# Design review: a nanobody against a Sphingomonadaceae glutathione S-transferase

The starting design is a 119-residue nanobody (VHH) that sits against an acidic helix and nearby residues of a glutathione S-transferase from Sphingomonadaceae. All structures and binding changes described here are computational predictions, not experimental observations.

Target sequence: MALVYHGTPLTPRGALMAVAGRAFCVSYFRADNVHDVEAISPFVMYDNGAFSYWMQAVRAGADPMNAGRLDWTSYYEWLEDRLFVPGRWAVIPDKPAAPSQMNDGLLNEWPFGRSLGAPVWHMDGPLDRLAKLCERFDRVCLGWIGDPKKEPVGCDAYRRRMDEVATLFGNHWPVAHMLRGVLVGGDYPFASCDSTSLAQNHRRYRQPLFAGLPDEWGGVRAYAERLERTAA

Starting nanobody: QVQLVESGGGLVQPGGSLRLSCAASGSTEIFNAMGWYRQAPGEQRESVASMLKLGFTIYADSVKGRFTISRDNAKNTVALQMNSLKPEDTAVYYCHARRRRGDSSRDYWGQGTQVTVSS

A model of the two together, with the target as the first chain:
């Protein structure tokens, strides 16, 4: 049963407040809600926005192989203000277009120790690297590399790779977070997963099943609960 | 207005040491980070070492174990002790400070000091 971190920003503010007490993911790239999230949530994960930054740079004409080069010092400063509260942890920066092992320099830069940062293992990378990351850090994120529309998390290719991961871990699963993994959160012994579906879709998908609720935010809560049941 | 002034650059042989110093015109306690960046000809400016407000340090992998950042709040200075220098460390080194207020931030840069590591 995986804890679901709901992606932010979640707008309008009333929608966010309606799901107070749940777990949230705040992206450094889009941290509009951060103060509200921190006021209402016992569990916050911080994402560095590396993929969004990479895409923005490529759209602006940067070389895709070099576009993920960021000075992450500002992210570390931002984390220092907020990370030292129980229930909080952050994703260690990675290069979204590079093989997992090419991120060792960023792992070595991480200043906050093994308990507050989680590296990303790209799921096309070597299994022995996954094992080494689990020895070095208290939490590891799995990052699926398939096209979100053609090969989403949970597709056959994903599940075949997860069979290999499950064989590696056997009965001794680490604290593993599945990035964008709400649809598979209950299928494997993940500790947690995240999803932007609430933030992106709460207006569209809540209405078919939740129209006529007396509280204008009841549909937002019901959709959050549905996502959490899906990951259970 | 905050001013940052670097000193201590120069020419040194491989394996040698240099100590860079950066003096701030006011209290360094207002900054969320202070540190050092470098830029070699034809390359992008890169972070070398930073010290965060609470004292956490960040080092580029290429300098970790060889360089040490330190801060003296009484003198409003930050220093970079550079040991076991390599030709690859040749660059202009810039002092940097960053102040964050709410959702806004401001960066302050020194003028730079040249470090050359050559036989």
């Amino acid at each position: 049963m995986a804890l679901v971190y709901h992606g932010t920003p979640l707008t309008p503010r009333g929608a966010l407040m309606a799901v107070a007490g749940r777990a949230f993911c705040v992206s450094y790239f889009r941290a509009d809600n951060v103060h509200d999230v921190e006021a209402i949530s016992p569990f916050v994960m911080y994402d560095n926005g590396a993929f969004s930054y990479w895409m923005q740079a490529v759209r602006a004409g940067a070389d895709p192989m070099n576009a993920g080069r960021l000075d992450w010092t500002s992210y570390y400063e931002w984390l220092e203000d907020r990370l030292f509260v129980p229930g909080r942890w952050a994703v260690i920066p990675d290069k979204p277009a590079a093989p997992s092992q090419m991120n060792d320099g960023l792992l070595n830069e991480w200043p906050f120790g093994r308990s507050l940062g989680a590296p990303v293992w790209h799921m096309d990378g070597p299994l022995d690297r996954l094992a080494k990351l689990c020895e070095r850090f208290d939490r590891v994120c799995l990052g699926w590399i398939g096209d979100p529309k053609k090969e989403p998390v949970g597709c056959d290719a994903y599940r075949r790779r997860m069979d290999e991961v499950a064989t590696l871990f056997g009965n001794h699963w680490p604290v593993a977070h599945m990035l964008r993994g709400v649809l598979v959160g209950g299928d494997y012994p993940f500790a947690s997963c995240d999803s932007t579906s609430l933030a992106q879709n709460h207006r569209r998908y809540r209405q078919p099943l939740f129209a006529g609720l007396p509280d204008e935010w009841g549909g937002v809560r019901a959709y959050a609960e549905r996502l959490e049941r899906t990951a259970a | 207005q905050v001013q940052l002034v670097e000193s201590g650059g120069g020419l040194v042989q491989p394996g040698g040491s240099l100590r860079l110093s950066c003096a701030a015109s006011g209290s360094t306690e207002i900054f969320n980070a202070m540190g050092w960046y470098r830029q070699a000809p034809g390359e992008q400016r890169e972070s070398v070492a930073s010290m965060l407000k609470l004292g956490f340090t960040i080092y580029a992998d290429s300098v970790k174990g060889r360089f040490t950042i330190s801060r003296d709040n009484a003198k409003n200075t930050v220093a970079l002790q550079m040991n076991s220098l390599k030709p690859e460390d040749t660059a202009v080194y810039y002092c940097h400070a960053r102040r964050r207020r709410g959702d806004s931030s401001r960066d302050y840069w020194g003028q730079g000091t040249q470090v050359t590591v050559s036989s």

Numbering runs sequentially along each chain and follows no antibody scheme.

The binder's CDR2 supplies much of the interface. Its L52 lies against target Y76, E77, E80 and F112, while F56 meets target E80, F84 and F112, and I58 rests on target Y76 and P111. The backbones of binder K53 and L54 hydrogen-bond to target E80. From CDR3, R98 forms a salt bridge with target E77, and R100 pairs with target E77 and D81. The framework also takes part: Y37 hydrogen-bonds to target D71, and D61 and K64 to target N108.

Each mutant is built on the current lead, initially this design, and compared with it.

## 1. L52->G

In terms of predicted binding, L52->G in CDR2 is a large step backward from the current lead. Leucine spans target Y76, E77, E80 and F112, whereas the glycine mutant cannot be placed reliably on the target. Glycine removes the side chain and makes the backbone more flexible, and either effect could unsettle CDR2. The lead keeps L52.

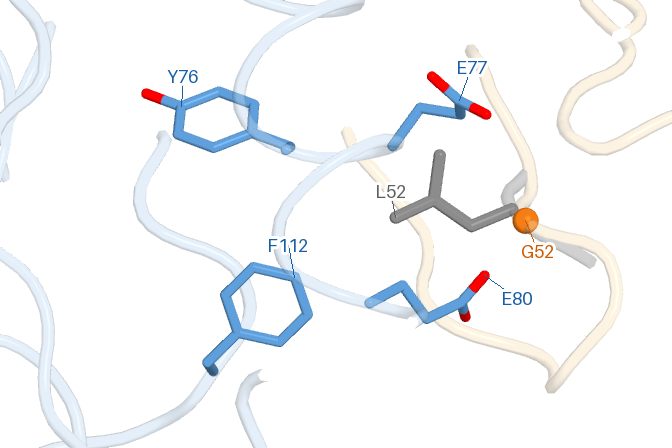
Binder L52->G, with the old side chain in gray, the new residue in orange, and target Y76, E77, E80 and F112 in blue. In every panel, a dashed line is a polar contact in that particular model; some don't hold up in repeat predictions, and the text doesn't count them.

## 2. A33->F

For the A33->F mutant, the interface is predicted to bind worse. This CDR1 alanine only grazes target E77. Phenylalanine lies against target T73 and E77, and binder R98 gains a hydrogen bond to target S74. The added contacts do not explain the loss, though a bulky nonpolar ring may be a poor neighbor for a carboxylate. The replacement is dropped.

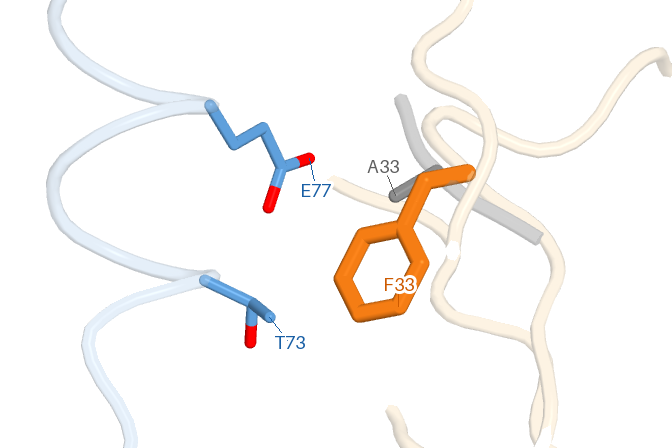
Binder A33->F beside target T73 and E77.

## 3. L52->K

Relative to the current lead, L52->K is expected to be highly detrimental to binding. The modelled complex becomes too uncertain to assign contacts to the lysine. Its charged tip plausibly suits the rings of target Y76 and F112 much less well than leucine's nonpolar branch does. The lead is unchanged.

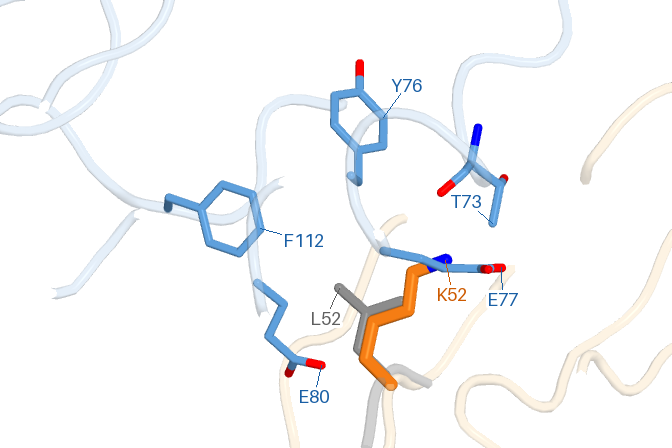
Binder L52->K laid onto the current lead's pose, with target T73, Y76, E77, E80 and F112.

## 4. L52->A

Computed binding by the L52->A mutant trails far behind that of the current lead, and no dependable bound arrangement emerges. Alanine is nonpolar and lacks glycine's flexibility, so those properties are apparently not enough. A methyl group is probably too short to cover the target surface from Y76 to F112 as leucine does. L52 stays.

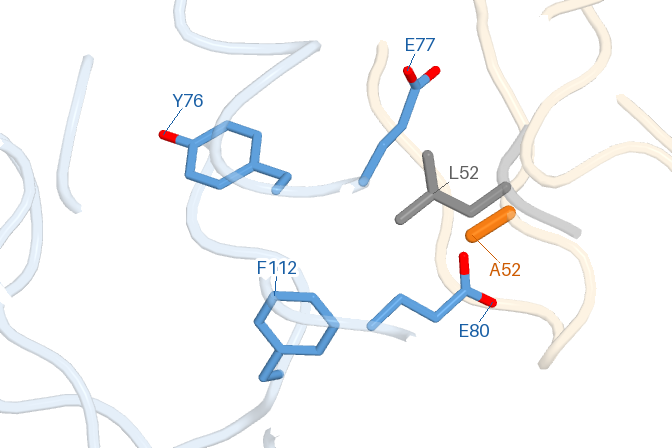
Binder L52->A facing target Y76, E77, E80 and F112.

## 5. N32->D

When N32->D is introduced in CDR1, the predicted complex is much weaker. Asparagine sits at the fringe of target E77, E80 and D81, and with aspartate the binder's position becomes uncertain. The two side chains are similar in size, which points to repulsion between the new negative charge and this acidic cluster. Charge can matter even where direct contact is slight. The lead retains N32.

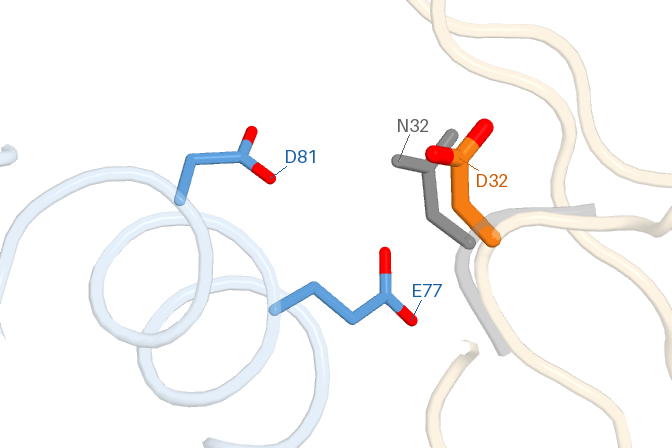
Binder N32->D laid onto the current lead's pose, near target E77 and D81.

## 6. R100->Q

R100->Q in CDR3 is expected to weaken the complex. Arginine forms salt bridges with target E77 and D81, while glutamine merely brushes E77. The backbone hydrogen bond from binder K53 to target E80 also disappears. A neutral amide seems unable to stand in for a long, positively charged side chain on this acidic helix, and R100 is kept.

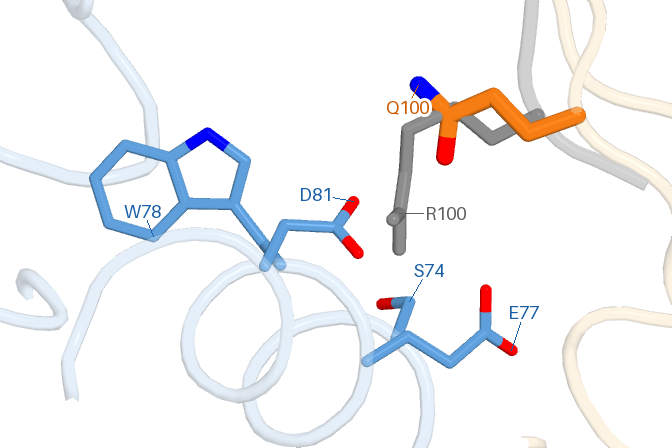
Binder R100->Q with target S74, E77, W78 and D81.

## 7. L52->S

For modelled binding, L52->S is a major setback from the current lead. The mutant has no trustworthy placement in which to compare contacts. Serine is short and polar, so it probably gives up leucine's contact with target Y76 and F112, and nothing suggests that its hydroxyl compensates through the nearby glutamates. It is not carried forward.

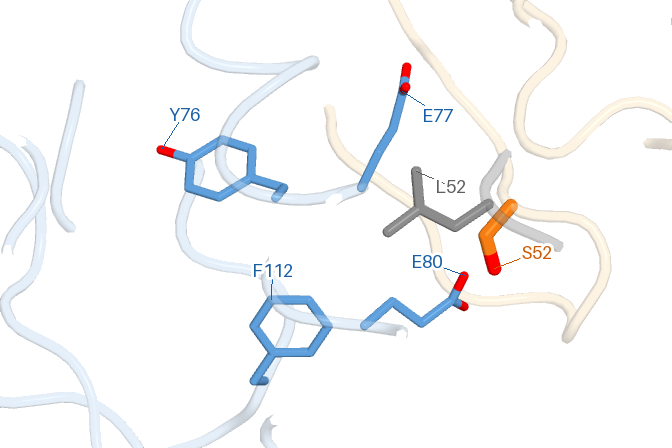
Binder L52->S superimposed on the current lead's pose, with target Y76, E77, E80 and F112.

## 8. L52->I

With L52->I, the interface is predicted to bind far worse. Isoleucine still meets target Y76, E77, E80 and F112, but binder R100 loses its salt bridge to target E77. That change alone may not account for so large a drop. Isoleucine branches closer to the backbone than leucine, which suggests that shape matters here as well as size and hydrophobicity. Leucine remains in the lead.

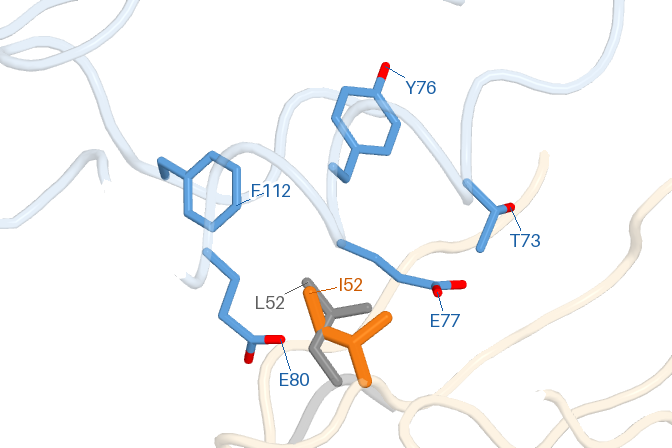
Binder L52->I among target T73, Y76, E77, E80 and F112.

## 9. I58->R

I58->R in CDR2 is predicted to be very harmful to binding relative to the current lead. Isoleucine rests on target Y76 and P111. Arginine instead forms salt bridges with target D71 and E109 and a hydrogen bond to target T73, and the binder shifts.

In the new pose, binder N32 and K53 engage target D81, and binder L54 reaches target F84. However, binder Y37 leaves target D71, and binder L52 loses target F112. The new polar contacts apparently do not repay the loss of the original fit, and I58 stays.

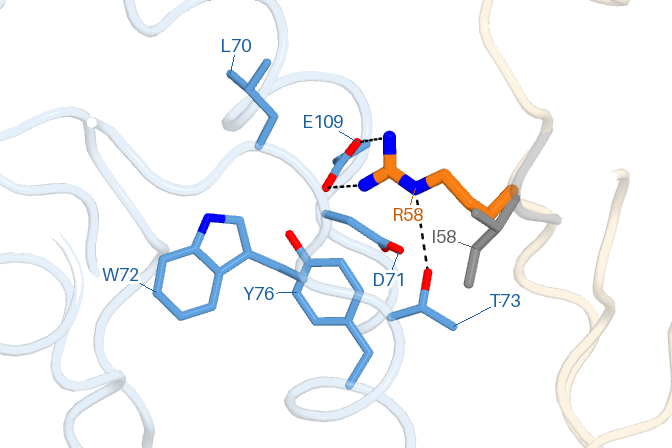
Binder I58->R, with the old binder laid onto the new pose, beside target L70, D71, W72, T73, Y76 and E109.

## 10. I58->L

Predicted binding by the I58->L mutant falls far short of the current lead's. Leucine keeps contact with target Y76 and P111 and adds T73 and E109, while binder R98 comes to lie against target S74. These contacts do not explain the result. One possibility is that beta-branched isoleucine better supports the local backbone. The replacement is set aside.

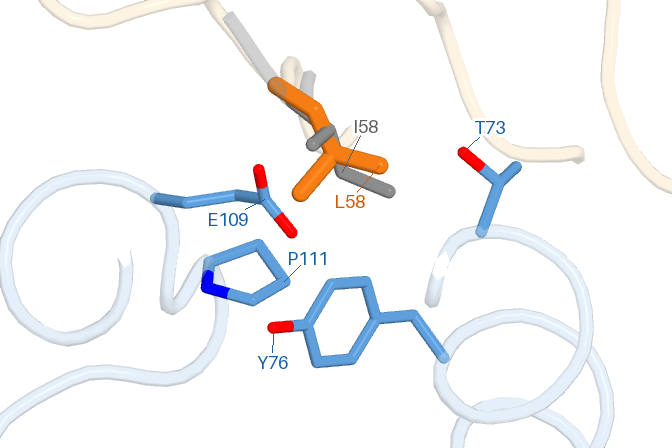
Binder I58->L against target T73, Y76, E109 and P111.

## 11. K53->N

When K53->N is introduced in CDR2, the modelled complex is weaker. Both residues hydrogen-bond to target E80 through the backbone, so the direct contacts offer no explanation. Lysine may contribute a longer-range attraction to the acidic helix that neutral asparagine lacks. The lead keeps K53.

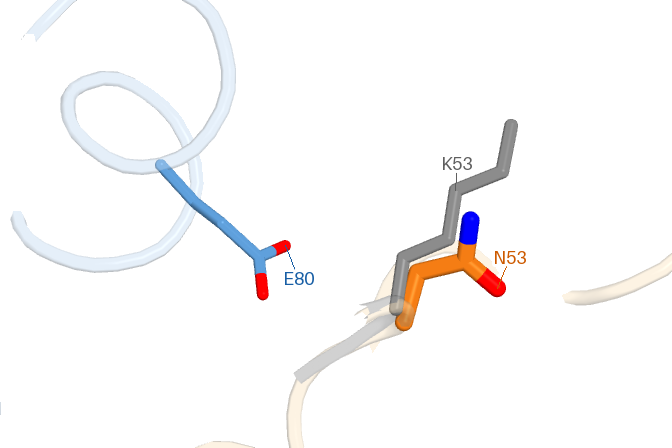
Binder K53->N next to target E80.

## 12. A33->S

A33->S in CDR1 is expected to strengthen the complex. Where alanine scarcely reaches target E77, serine sits against it and forms a hydrogen bond. A hydroxyl gives the carboxylate a partner with little added bulk, which could explain why serine fares better here than either alanine or phenylalanine. This mutant becomes the current lead.

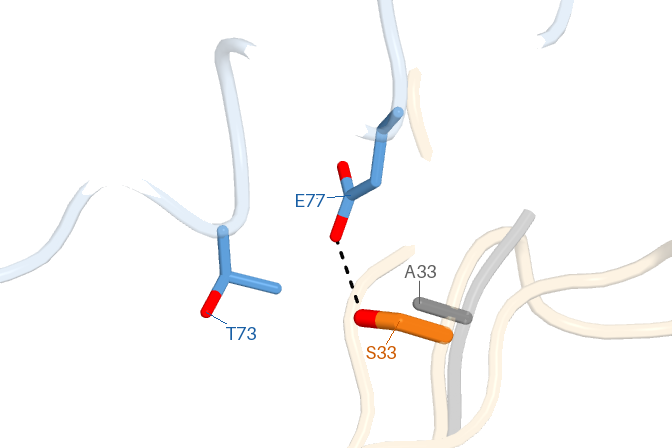
Binder A33->S beside target T73 and E77.

## 13. L52->Y

In terms of computed binding, L52->Y is a long step back from the current lead, which now carries S33. The tyrosine mutant yields no reliable pose, so its contacts are unknown. An aromatic ring could in principle pair with target Y76 or F112, but it is probably too large and rigid for the space leucine occupies. The lead continues with S33 and L52.

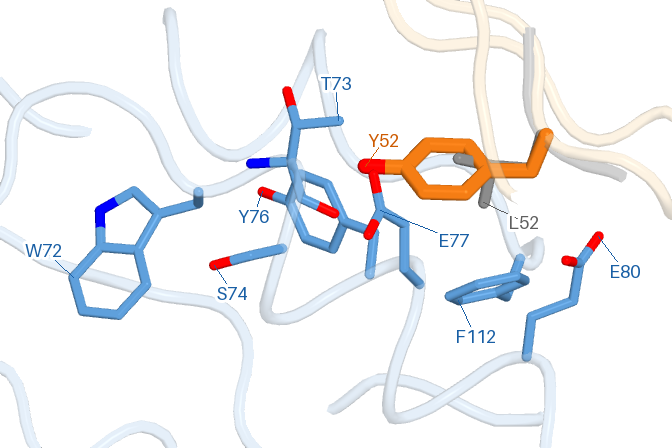
Binder L52->Y laid onto the current lead's pose, with target W72, T73, S74, Y76, E77, E80 and F112.

## 14. S50->H

For the S50->H mutant, the interface is predicted to bind better. Serine at this CDR2 position makes only marginal contact with target T73, whereas histidine rests against it. No new hydrogen bond or salt bridge appears, so the gain plausibly comes from the ring filling space that serine leaves open. H50 joins S33 in the lead.

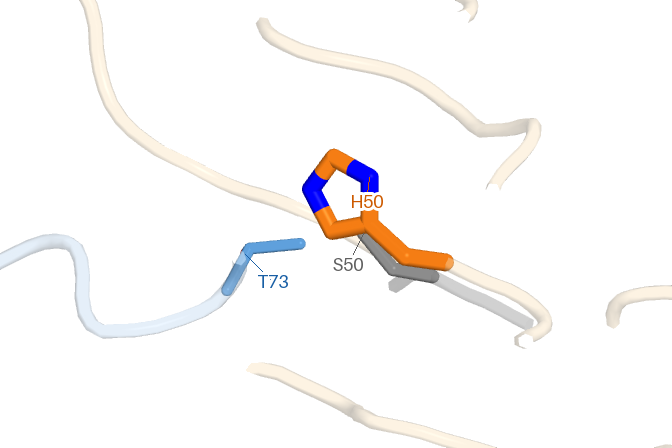
Binder S50->H next to target T73.

## The final design

The best design overall carries A33->S and S50->H, and its predicted binding is far better than that of the starting nanobody.

Final nanobody: QVQLVESGGGLVQPGGSLRLSCAASGSTEIFNSMGWYRQAPGEQRESVAHMLKLGFTIYADSVKGRFTISRDNAKNTVALQMNSLKPEDTAVYYCHARRRRGDSSRDYWGQGTQVTVSS

Its interface is modelled with confidence and retains the original CDR2 and framework contacts. In CDR3, R98 still pairs with target E77. Binder R100 now lies against target W78 and keeps its salt bridge to target D81 but not to E77. It also sits close to target R82, a possible source of repulsion.

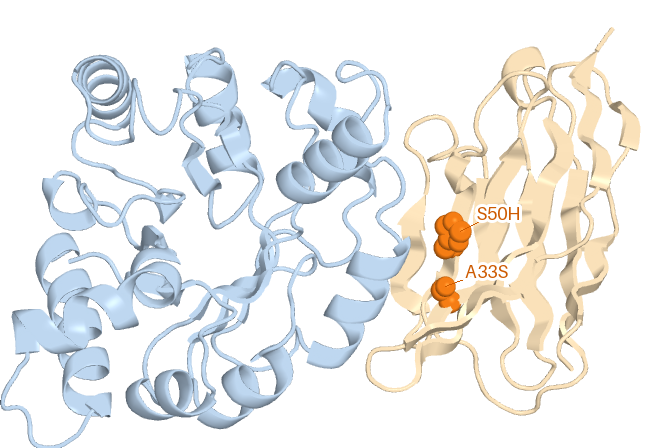
The whole final complex, with the target in pale blue, the binder in pale orange, and the side chains from A33->S and S50->H as orange spheres.

## What this target wants from a binder

The predictions favor a closely fitted nonpolar CDR2 surface over target Y76, F84, P111 and F112. Binder position 52 strongly prefers leucine to every smaller, charged, aromatic or isomeric alternative tried, and position 58 strongly prefers isoleucine to leucine or arginine. Binder F56 completes this surface. Its importance, like that of binder L54, R98 and framework residues Y37, D61 and K64, is inferred from contacts alone, since none of them is varied.

Around target E77, E80 and D81, the predictions favor positive charge and hydrogen-bond donors: lysine at binder position 53, arginine at 100, a small hydroxyl at 33, and neutral asparagine rather than aspartate at 32. Opposite target T73, they favor histidine over serine at binder position 50.

They argue against adding negative charge or removing positive charge beside the acidic helix, placing a bulky ring at binder position 33, or treating leucine and isoleucine as interchangeable. Extra contacts alone are a poor guide. The predicted gains come from giving lightly engaged positions a side chain suited to the neighboring target residue, while leaving L52 and I58 intact.